Antibody Fv variants against acylphosphatase

The starting design was an antibody Fv, modelled lying across strands and an adjoining helix of its target, acylphosphatase.

Starting design: VH: EVQLVQSGAEVKKPGSSVKVSCKASGGIFSISIFSWVRQAPGQGLEWMGGIYLIQDFTNYAQKFQGRVTITADESTSTAYMELSSLRSEDTAVYYCARKINSYYDPESSAWSWGQGTLVTVSS VL: NFMLTQPHSVSESPGKTVTISCTRSSGDIGSSNVYWYQQRPGSAPTTVIYRNDVRPSGVPDRFSGSIDSSSNSASLTISGLKTEDEADYYCQSTDTTTFVGVFGGGTKLTVL

Target: MSNQRIRIFVTGRVQGVFFRQTLKTRAIQNDVFGWVKNLKDGRVEAVLEGDEENVSRLIEWAHGGPANAIVEDVEIRNEKYTGEFSKFDVLY

Structure prediction before any mutation:
């Protein structure tokens, strides 16, 4: 069991389709902590922290997103695990 | 080791249709994005349309709307592009390209290209 | 949809550096990834840069990509030019509101 911290950037039709809210629900279901927000350029950014297998499942979901999303790309950046998050927030 | 192999060259009469196949190997087919791109003799690359397999979403360039159909068959790992009502200006090399966005193989996000299929439309 | 504008041709001597520009006409260059393709005569294109600045395996490190928000453009830079680099180069991006693919007009690189 290893802990991971991953930052993702999601490109496509990903704002205004409940992407952030659905990601939060799935993060809670998978014991993943961090946050998600909309960027001004139209992308979605998230930080995902938790068990490697749980984080991986969330990232795999992000390639499809919620029903009305169309995902062009999911950019993945590994970061050093911090353990700083105790919940998963939608940031505005 | 991602490879795309396209069907062979075709000679067509004006007004007919052509369907080009693109057999993919390597990677996960069902999460692929395919694009179809053509290149007329001496010209640049022209995007025709694409299909997003996860979302089952297909989109076409306005120029080809109504004449082009892009499909995929997961059971054979093959994408298809069909262009109808052919004209002499449709003479071109037709390429398929494929991208896979995967956590486990980030490099698959670089588009892989098929070898091209020459379609000649002449009376 | 937006347009991507490239110079029609560029030339430079072996060993030198060349930069090929790709200017986006509307919307933010950063809203979608920029790809660069190399096409040698008679061959299919191959990807030399994806996700703005990342090289696929097998692409020499003398190829680099960048984007610049202030000029709303992308650039492909090839240092240490070799005669084998003589090719056509295309930039490409996707309009994320319509999902229409957009290619630049292509740039013919001549290595003199």
């Amino acid at each position: 069991m290893s802990n991971q911290r991953i930052r993702i950037f999601v490109t496509g039709r990903v704002q205004g389709v409940f992407f952030r809210q659905t990601l939060k629900t799935r993060a809670i279901q998978n014991d993943v902590f961090g946050w998600v927000k909309n960027l001004k350029d139209g992308r979605v950014e998230a930080v995902l922290e938790g068990d490697e297998e749980n984080v991986s499942r969330l990232i795999e979901w992000a390639h499809g997103g919620p029903a009305n999303a169309i995902v062009e790309d999911v950019e993945i950046r590994n970061e050093k695990y911090t353990g700083e998050f105790s919940k998963f927030d939608v940031l505005y | 080791e991602v490879q795309l192999v396209q069907s062979g060259a075709e000679v067509k009469k004006p007004g007919s249709s052509v369907k080009v196949s693109c057999k993919a190997s390597g990677g996960i087919f069902s999460i692929s994005i395919f694009s179809w791109v053509r290149q007329a003799p001496g010209q640049g690359l022209e995007w025709m349309g694409g299909i997003y397999l996860i979302q089952d979403f297909t989109n076409y360039a306005q120029k080809f709307q109504g004449r082009v159909t892009i499909t995929a068959d997961e059971s054979t790992s093959t994408a298809y592009m069909e262009l109808s009502s052919l004209r002499s200006e449709d003479t071109a090399v037709y390429y398929c390209a494929r991208k896979i966005n995967s956590y486990y193989d980030p490099e698959s996000s670089a588009w892989s290209w098929g070898q091209g299929t020459l379609v000649t439309v002449s009376s | 949809n937006f347009m991507l504008t490239q110079p029609h041709s560029v030339s430079e001597s072996p060993g030198k550096t060349v930069t090929i520009s790709c200017t986006r006409s509307s919307g933010d260059i950063g809203s979608s990834n920029v790809y660069w393709y190399q096409q040698r005569p008679g061959s299919a294109p191959t990807t030399v840069i994806y996700r703005n600045d990342v090289r696929p395996s097998g692409v020499p490190d003398r190829f680099s990509g960048s984007i610049d928000s202030s000029s709303n453009s992308a650039s492909l830079t090839i240092s240490g030019l070799k005669t084998e680099d003589e090719a056509d180069y295309y930039c490409q991006s996707t309009d994320t509101t319509t999902f229409v693919g957009v290619f630049g007009g292509g740039t013919k690189l001549t290595v003199l």

All structures and binding changes described here were computed from predicted interfaces, and none was measured. H: and L: mark the binder's heavy and light chains, and unprefixed residues belong to the target. Numbering runs sequentially along each chain rather than by an antibody scheme.

At the start, H:Tyr52, H:Gln55, H:Phe57 and L:Phe99 gathered around target Ile70. The nearby acidic residues Glu72 and Asp73 formed salt bridges with H:Lys99 and L:Arg51, respectively, while CDR-H3 reached the helix bearing Ser56, Ile59 and His63. Each design was made from, and compared with, the template, meaning the best design up to that point.

1. Against the target, the H:p.Asn101Asp variant was predicted to perform worse than the template. In CDR-H3, the asparagine had hydrogen-bonded to the Glu72 backbone and, through its own backbone, to His63. Aspartate bonded to His63 and the Val74 backbone and packed against both residues, but brought a negative charge close to Asp73. That repulsion may have outweighed the new contacts.

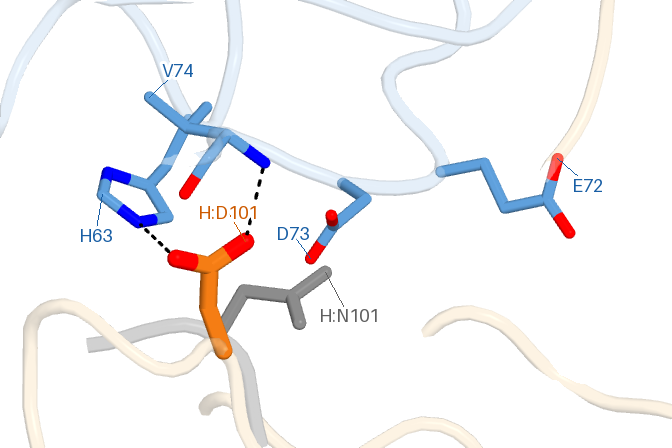
H:p.Asn101Asp is shown with the old side chain in gray, the new one in orange, and target His63, Glu72, Asp73 and Val74 in blue. Only one of the repeated predictions is pictured each time, with dashes for its possible hydrogen bonds; a bond that most other predictions lack is treated as absent in the text.

2. According to the structural model, L:p.Ser31Lys left binding essentially unaffected. The CDR-L1 serine had only grazed Thr11, Asp41 and Arg43. Lysine rested against Asp41 without forming a salt bridge, which may explain why the opposite charge brought no clear benefit. The template stayed as it was.

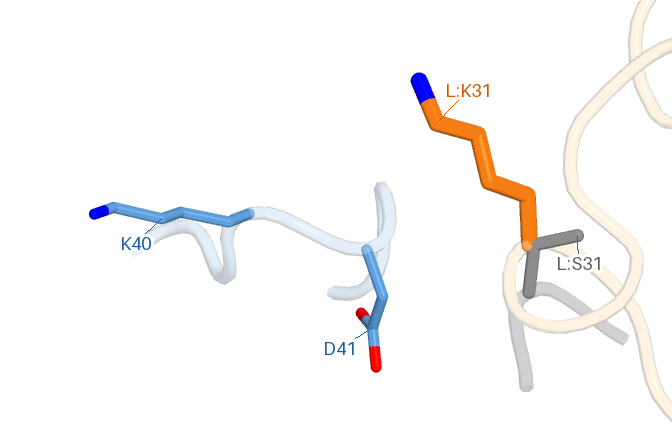
L:p.Ser31Lys is shown beside target Lys40 and Asp41.

3. Carrying L:p.Thr94Tyr, the binder was predicted to bind much like the template. Both side chains at this CDR-L3 position lay against Glu72, so the larger ring apparently fitted without finding a new partner. Added contacts in CDR-H3 made no evident difference, and threonine was retained.

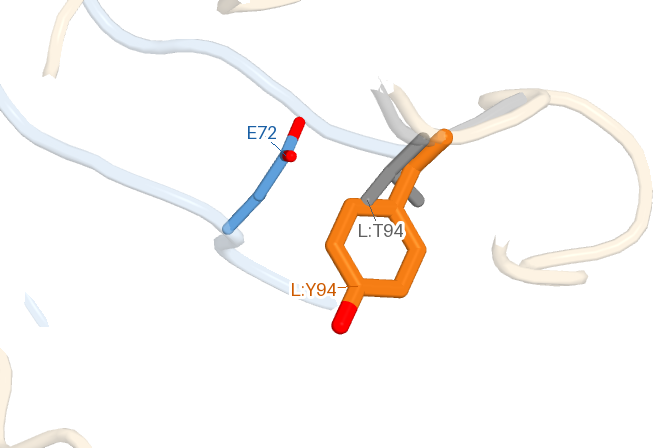
L:p.Thr94Tyr is shown with target Glu72.

4. For L:p.Phe99Arg, the model indicated severely impaired binding. The CDR-L3 phenylalanine had packed against Gly12, Arg13 and Ile70. The arginine variant could not be placed reliably on the target, so its contacts are unknown. A plausible cause was the exchange of a nonpolar ring for a positive charge beside Arg13 and the hydrophobic Ile70.

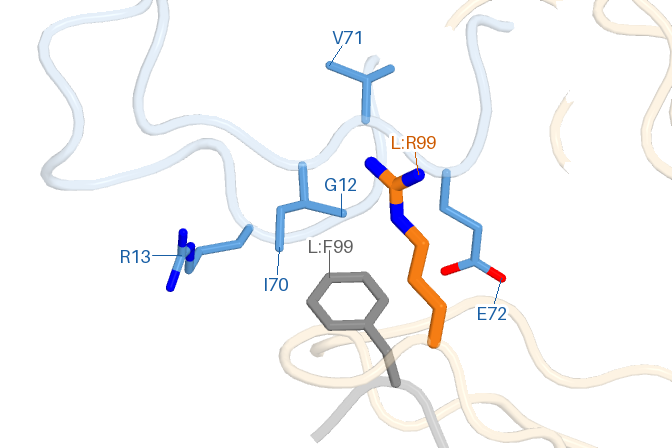
L:p.Phe99Arg is shown with target Gly12, Arg13, Ile70, Val71 and Glu72.

5. The computed change in binding for H:p.Gln55Met was a decrease. Glutamine in CDR-H2 had hydrogen-bonded to the backbones of His63 and Gly64 while leaning on Ile70. Methionine, similar in length but lacking the amide, only brushed Gly64 and Ala69. Losing the hydrogen bonds probably cost more than new contacts from H:Tyr103 and H:Tyr104 returned.

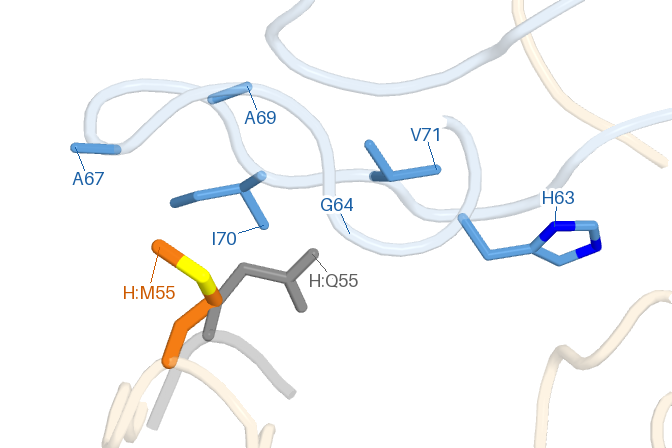
H:p.Gln55Met is shown near target His63, Gly64, Ala69 and Ile70.

6. H:p.Tyr103Thr was expected to leave binding about where it was. The CDR-H3 tyrosine had hydrogen-bonded to Gln4 and packed against Ser56, Ile59 and Ile76. Threonine kept only the isoleucine contacts. These may have been the useful part, although a new bond from H:Ser109 to Asp73 could also have compensated. The mutation was not kept.

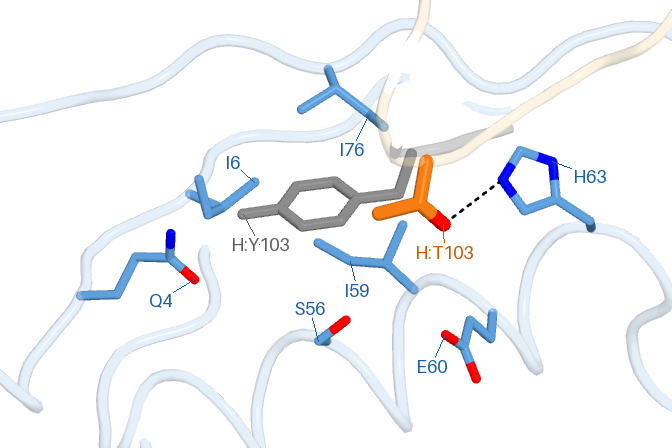
H:p.Tyr103Thr is shown with target Gln4, Ser56, Ile59 and Ile76.

7. The L:p.Gly30Arg variant outperformed the template in predicted binding. Glycine in CDR-L1 had scarcely reached Asp41 and Arg43. Arginine packed against the loop residue Asp41 and bonded through its backbone to Arg43, apparently enough to offset the like charge of Arg43. CDR-H3 also gained contacts with Glu60 and His63, while L:Arg51 lost its contact with Glu75. This design became the template.

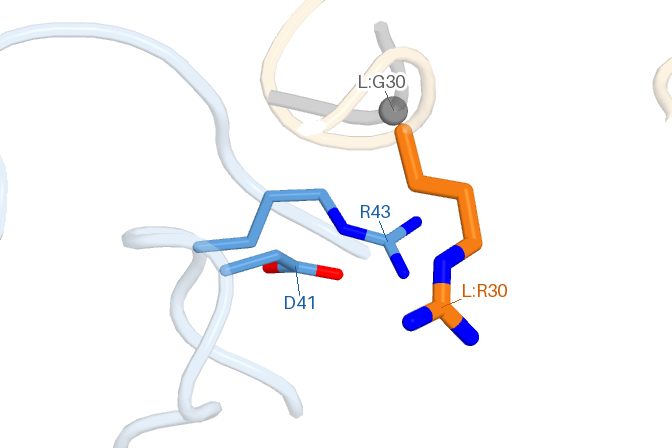
L:p.Gly30Arg is shown beside target Asp41 and Arg43.

8. According to the structural model, H:p.Phe57Trp decreased binding. Either ring at this CDR-H2 position sat against Ile70, and the only other change was that L:Arg30 no longer lay close to the like charge of Arg43. The contacts did not explain the decline, though the bulkier indole may have fitted less well.

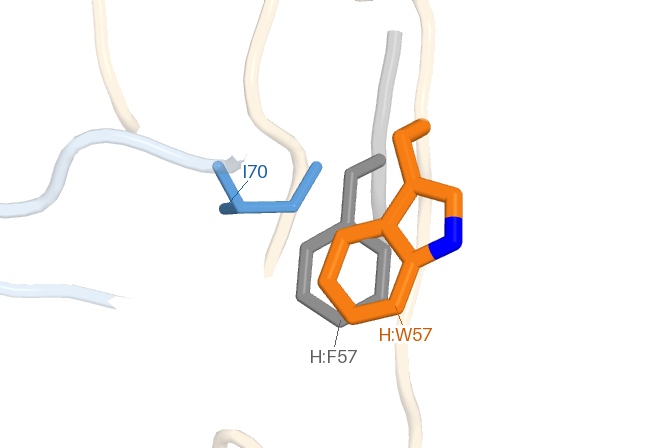
H:p.Phe57Trp is shown with target Ile70.

9. With L:p.Phe99Met, the binder was predicted to bind better than the template. Methionine touched Gly12, Arg13 and Ile70, as phenylalanine had, and its flexible nonpolar chain may have followed that surface more closely. Contacts at Glu72 also shifted: it gained a hydrogen bond from L:Ser32, but lost one from H:Tyr52 and its salt bridge with H:Lys99. The mutation joined L:p.Gly30Arg in the template.

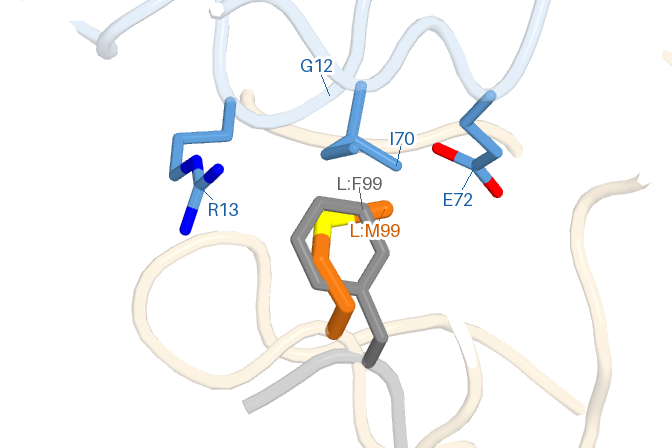
L:p.Phe99Met is shown with target Gly12, Arg13, Ile70 and Glu72.

10. For H:p.Gln55Arg, the model returned largely unaltered binding. In this template, glutamine bonded to the Gly64 backbone and touched Ile70. Arginine kept both contacts, added backbone bonds to Gly65, Pro66 and Ala67, and packed against Ala67. The cost of ordering and desolvating a long charged side chain may have cancelled those additions. Glutamine stayed.

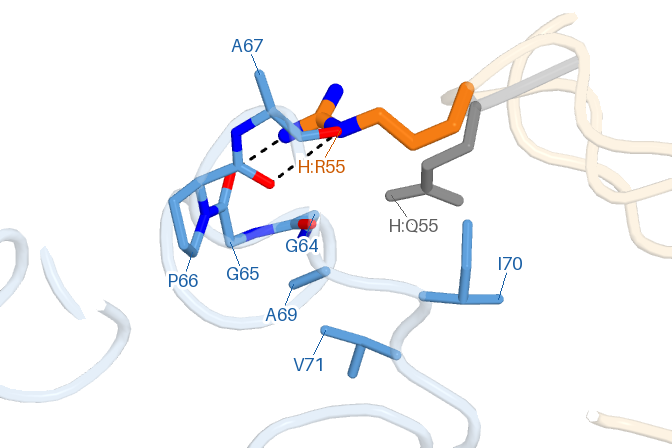
H:p.Gln55Arg is shown with target Gly64, Gly65, Pro66, Ala67 and Ile70.

11. The computed change in binding for L:p.Met99Tyr was a large decrease. Tyrosine preserved the packing against Gly12, Arg13 and Ile70 and even added a hydrogen bond to the Arg13 backbone, so the contacts alone did not account for the drop. Taken with the phenylalanine and arginine results, it suggested a site that accepted nonpolar groups but had little tolerance for long, polar-tipped side chains.

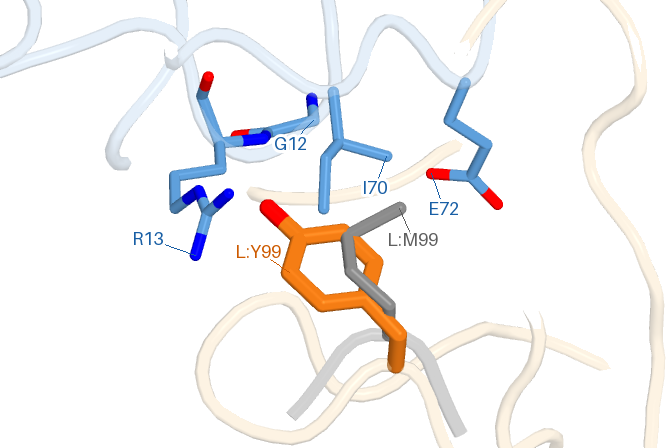
L:p.Met99Tyr is shown with target Gly12, Arg13, Ile70 and Glu72.

12. H:p.Ile54Leu was expected to leave binding much as it was. In this comparison both isomers only skimmed His63 and Gly64 from CDR-H2, so moving the side chain's branch point probably changed little at the interface. Isoleucine was retained.

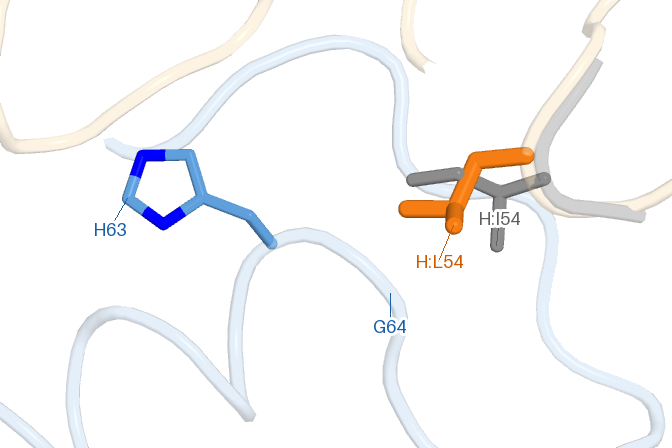
H:p.Ile54Leu is shown near target His63 and Gly64.

13. Against the target, the H:p.Ile33Glu variant was modelled as on par with the template. The CDR-H1 isoleucine had made glancing contact with Val71 and Glu72, and glutamate did so only with Glu72. H:Lys99 lost a salt bridge with Asp73. The new acid may have been too loosely engaged to incur a clear penalty, and it was not carried forward.

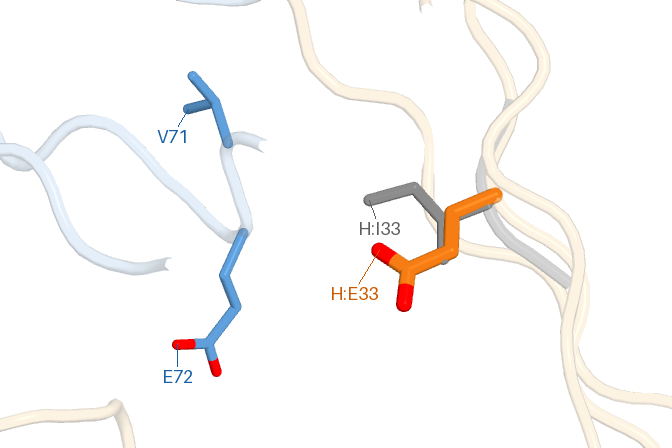
H:p.Ile33Glu is shown near target Val71 and Glu72.

14. According to the structural model, H:p.Ile31Ser increased binding. Neither residue at this CDR-H1 position made a persistent contact with the target, so direct interactions offered no explanation. An indirect effect of the small polar side chain on loop shape was one possibility. This design became the template.

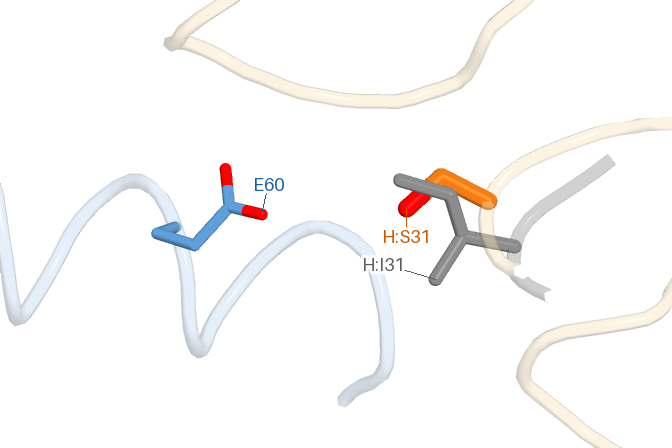
H:p.Ile31Ser is shown with target Glu60.

15. Carrying H:p.Gln55Asn, the binder was predicted to bind about as well as the template. The shorter amide kept the Gly64 backbone bond and the Ile70 contact, and traded the backbone bond to His63 for ones to Ala69 and Val71. Alongside arginine and methionine, this suggested that donating hydrogen bonds mattered more here than length. Glutamine again stayed.

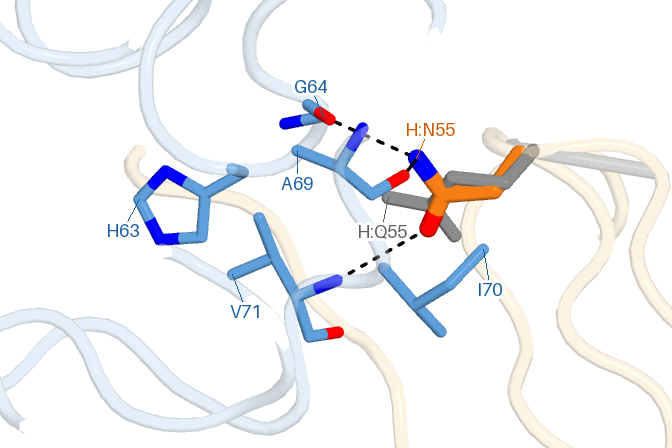
H:p.Gln55Asn is shown with target His63, Gly64, Ala69, Ile70 and Val71.

16. L:p.Arg30Tyr was expected to leave binding roughly unchanged. In this template the arginine formed a salt bridge with Asp41. Tyrosine gave that up but kept the packing against Asp41 and the bond from its own backbone to Arg43. Those shared contacts may have mattered more than charge, although L:Asp28 also ceased to lie close to the like charge of Asp41. Arginine was retained.

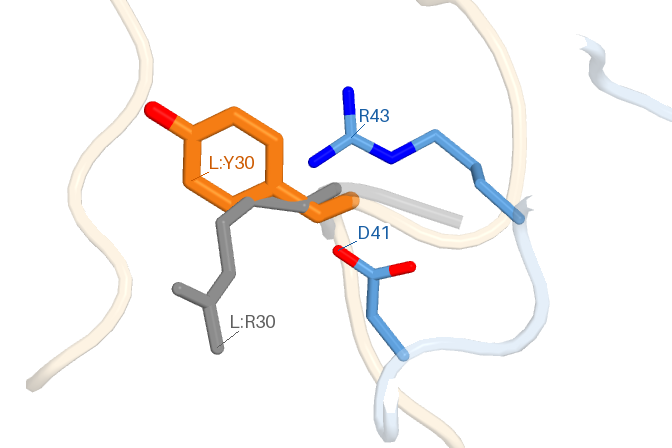
L:p.Arg30Tyr is shown beside target Asp41 and Arg43.

The best of the series was design 14, which combined L:p.Gly30Arg, L:p.Phe99Met and H:p.Ile31Ser. It was predicted to bind far better than the starting design, and its interface was modelled with confidence.

Final design: VH: EVQLVQSGAEVKKPGSSVKVSCKASGGIFSSSIFSWVRQAPGQGLEWMGGIYLIQDFTNYAQKFQGRVTITADESTSTAYMELSSLRSEDTAVYYCARKINSYYDPESSAWSWGQGTLVTVSS VL: NFMLTQPHSVSESPGKTVTISCTRSSGDIRSSNVYWYQQRPGSAPTTVIYRNDVRPSGVPDRFSGSIDSSSNSASLTISGLKTEDEADYYCQSTDTTTMVGVFGGGTKLTVL

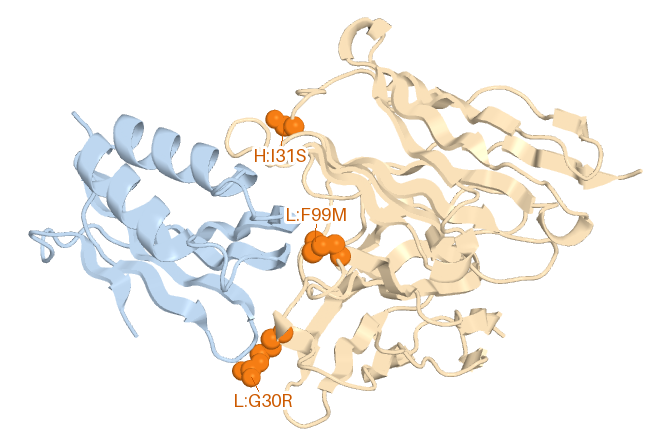
The whole final complex is shown with the target in pale blue, the binder in pale orange and the side chains that differ from the start as orange spheres.

Overall, the predictions favored close nonpolar packing around target Ile70. Methionine did best at L:99, where it also covered Gly12 and Arg13, and phenylalanine was preferred at H:57, with H:Tyr52 sharing the Ile70 contact. They favored a hydrogen-bond donor at H:55 for the backbone around Gly64, with glutamine, asparagine and arginine serving about equally. At L:30 they favored a side chain large enough to reach Asp41, either arginine or tyrosine, and at H:31 serine over isoleucine, for reasons the contacts did not reveal.

The best model also met Glu72 and Asp73 with polar and basic partners (H:Lys99, L:Ser32, L:Asn33 and L:Arg51), kept a neutral asparagine at H:101, and covered Ile59 and Ile76 from H:103, where threonine had done about as well as tyrosine. The predictions argued most strongly against arginine or tyrosine at L:99, and also against aspartate at H:101 near Asp73, methionine at H:55 and tryptophan at H:57. Extra hydrogen bonds alone were no reliable sign of better predicted binding.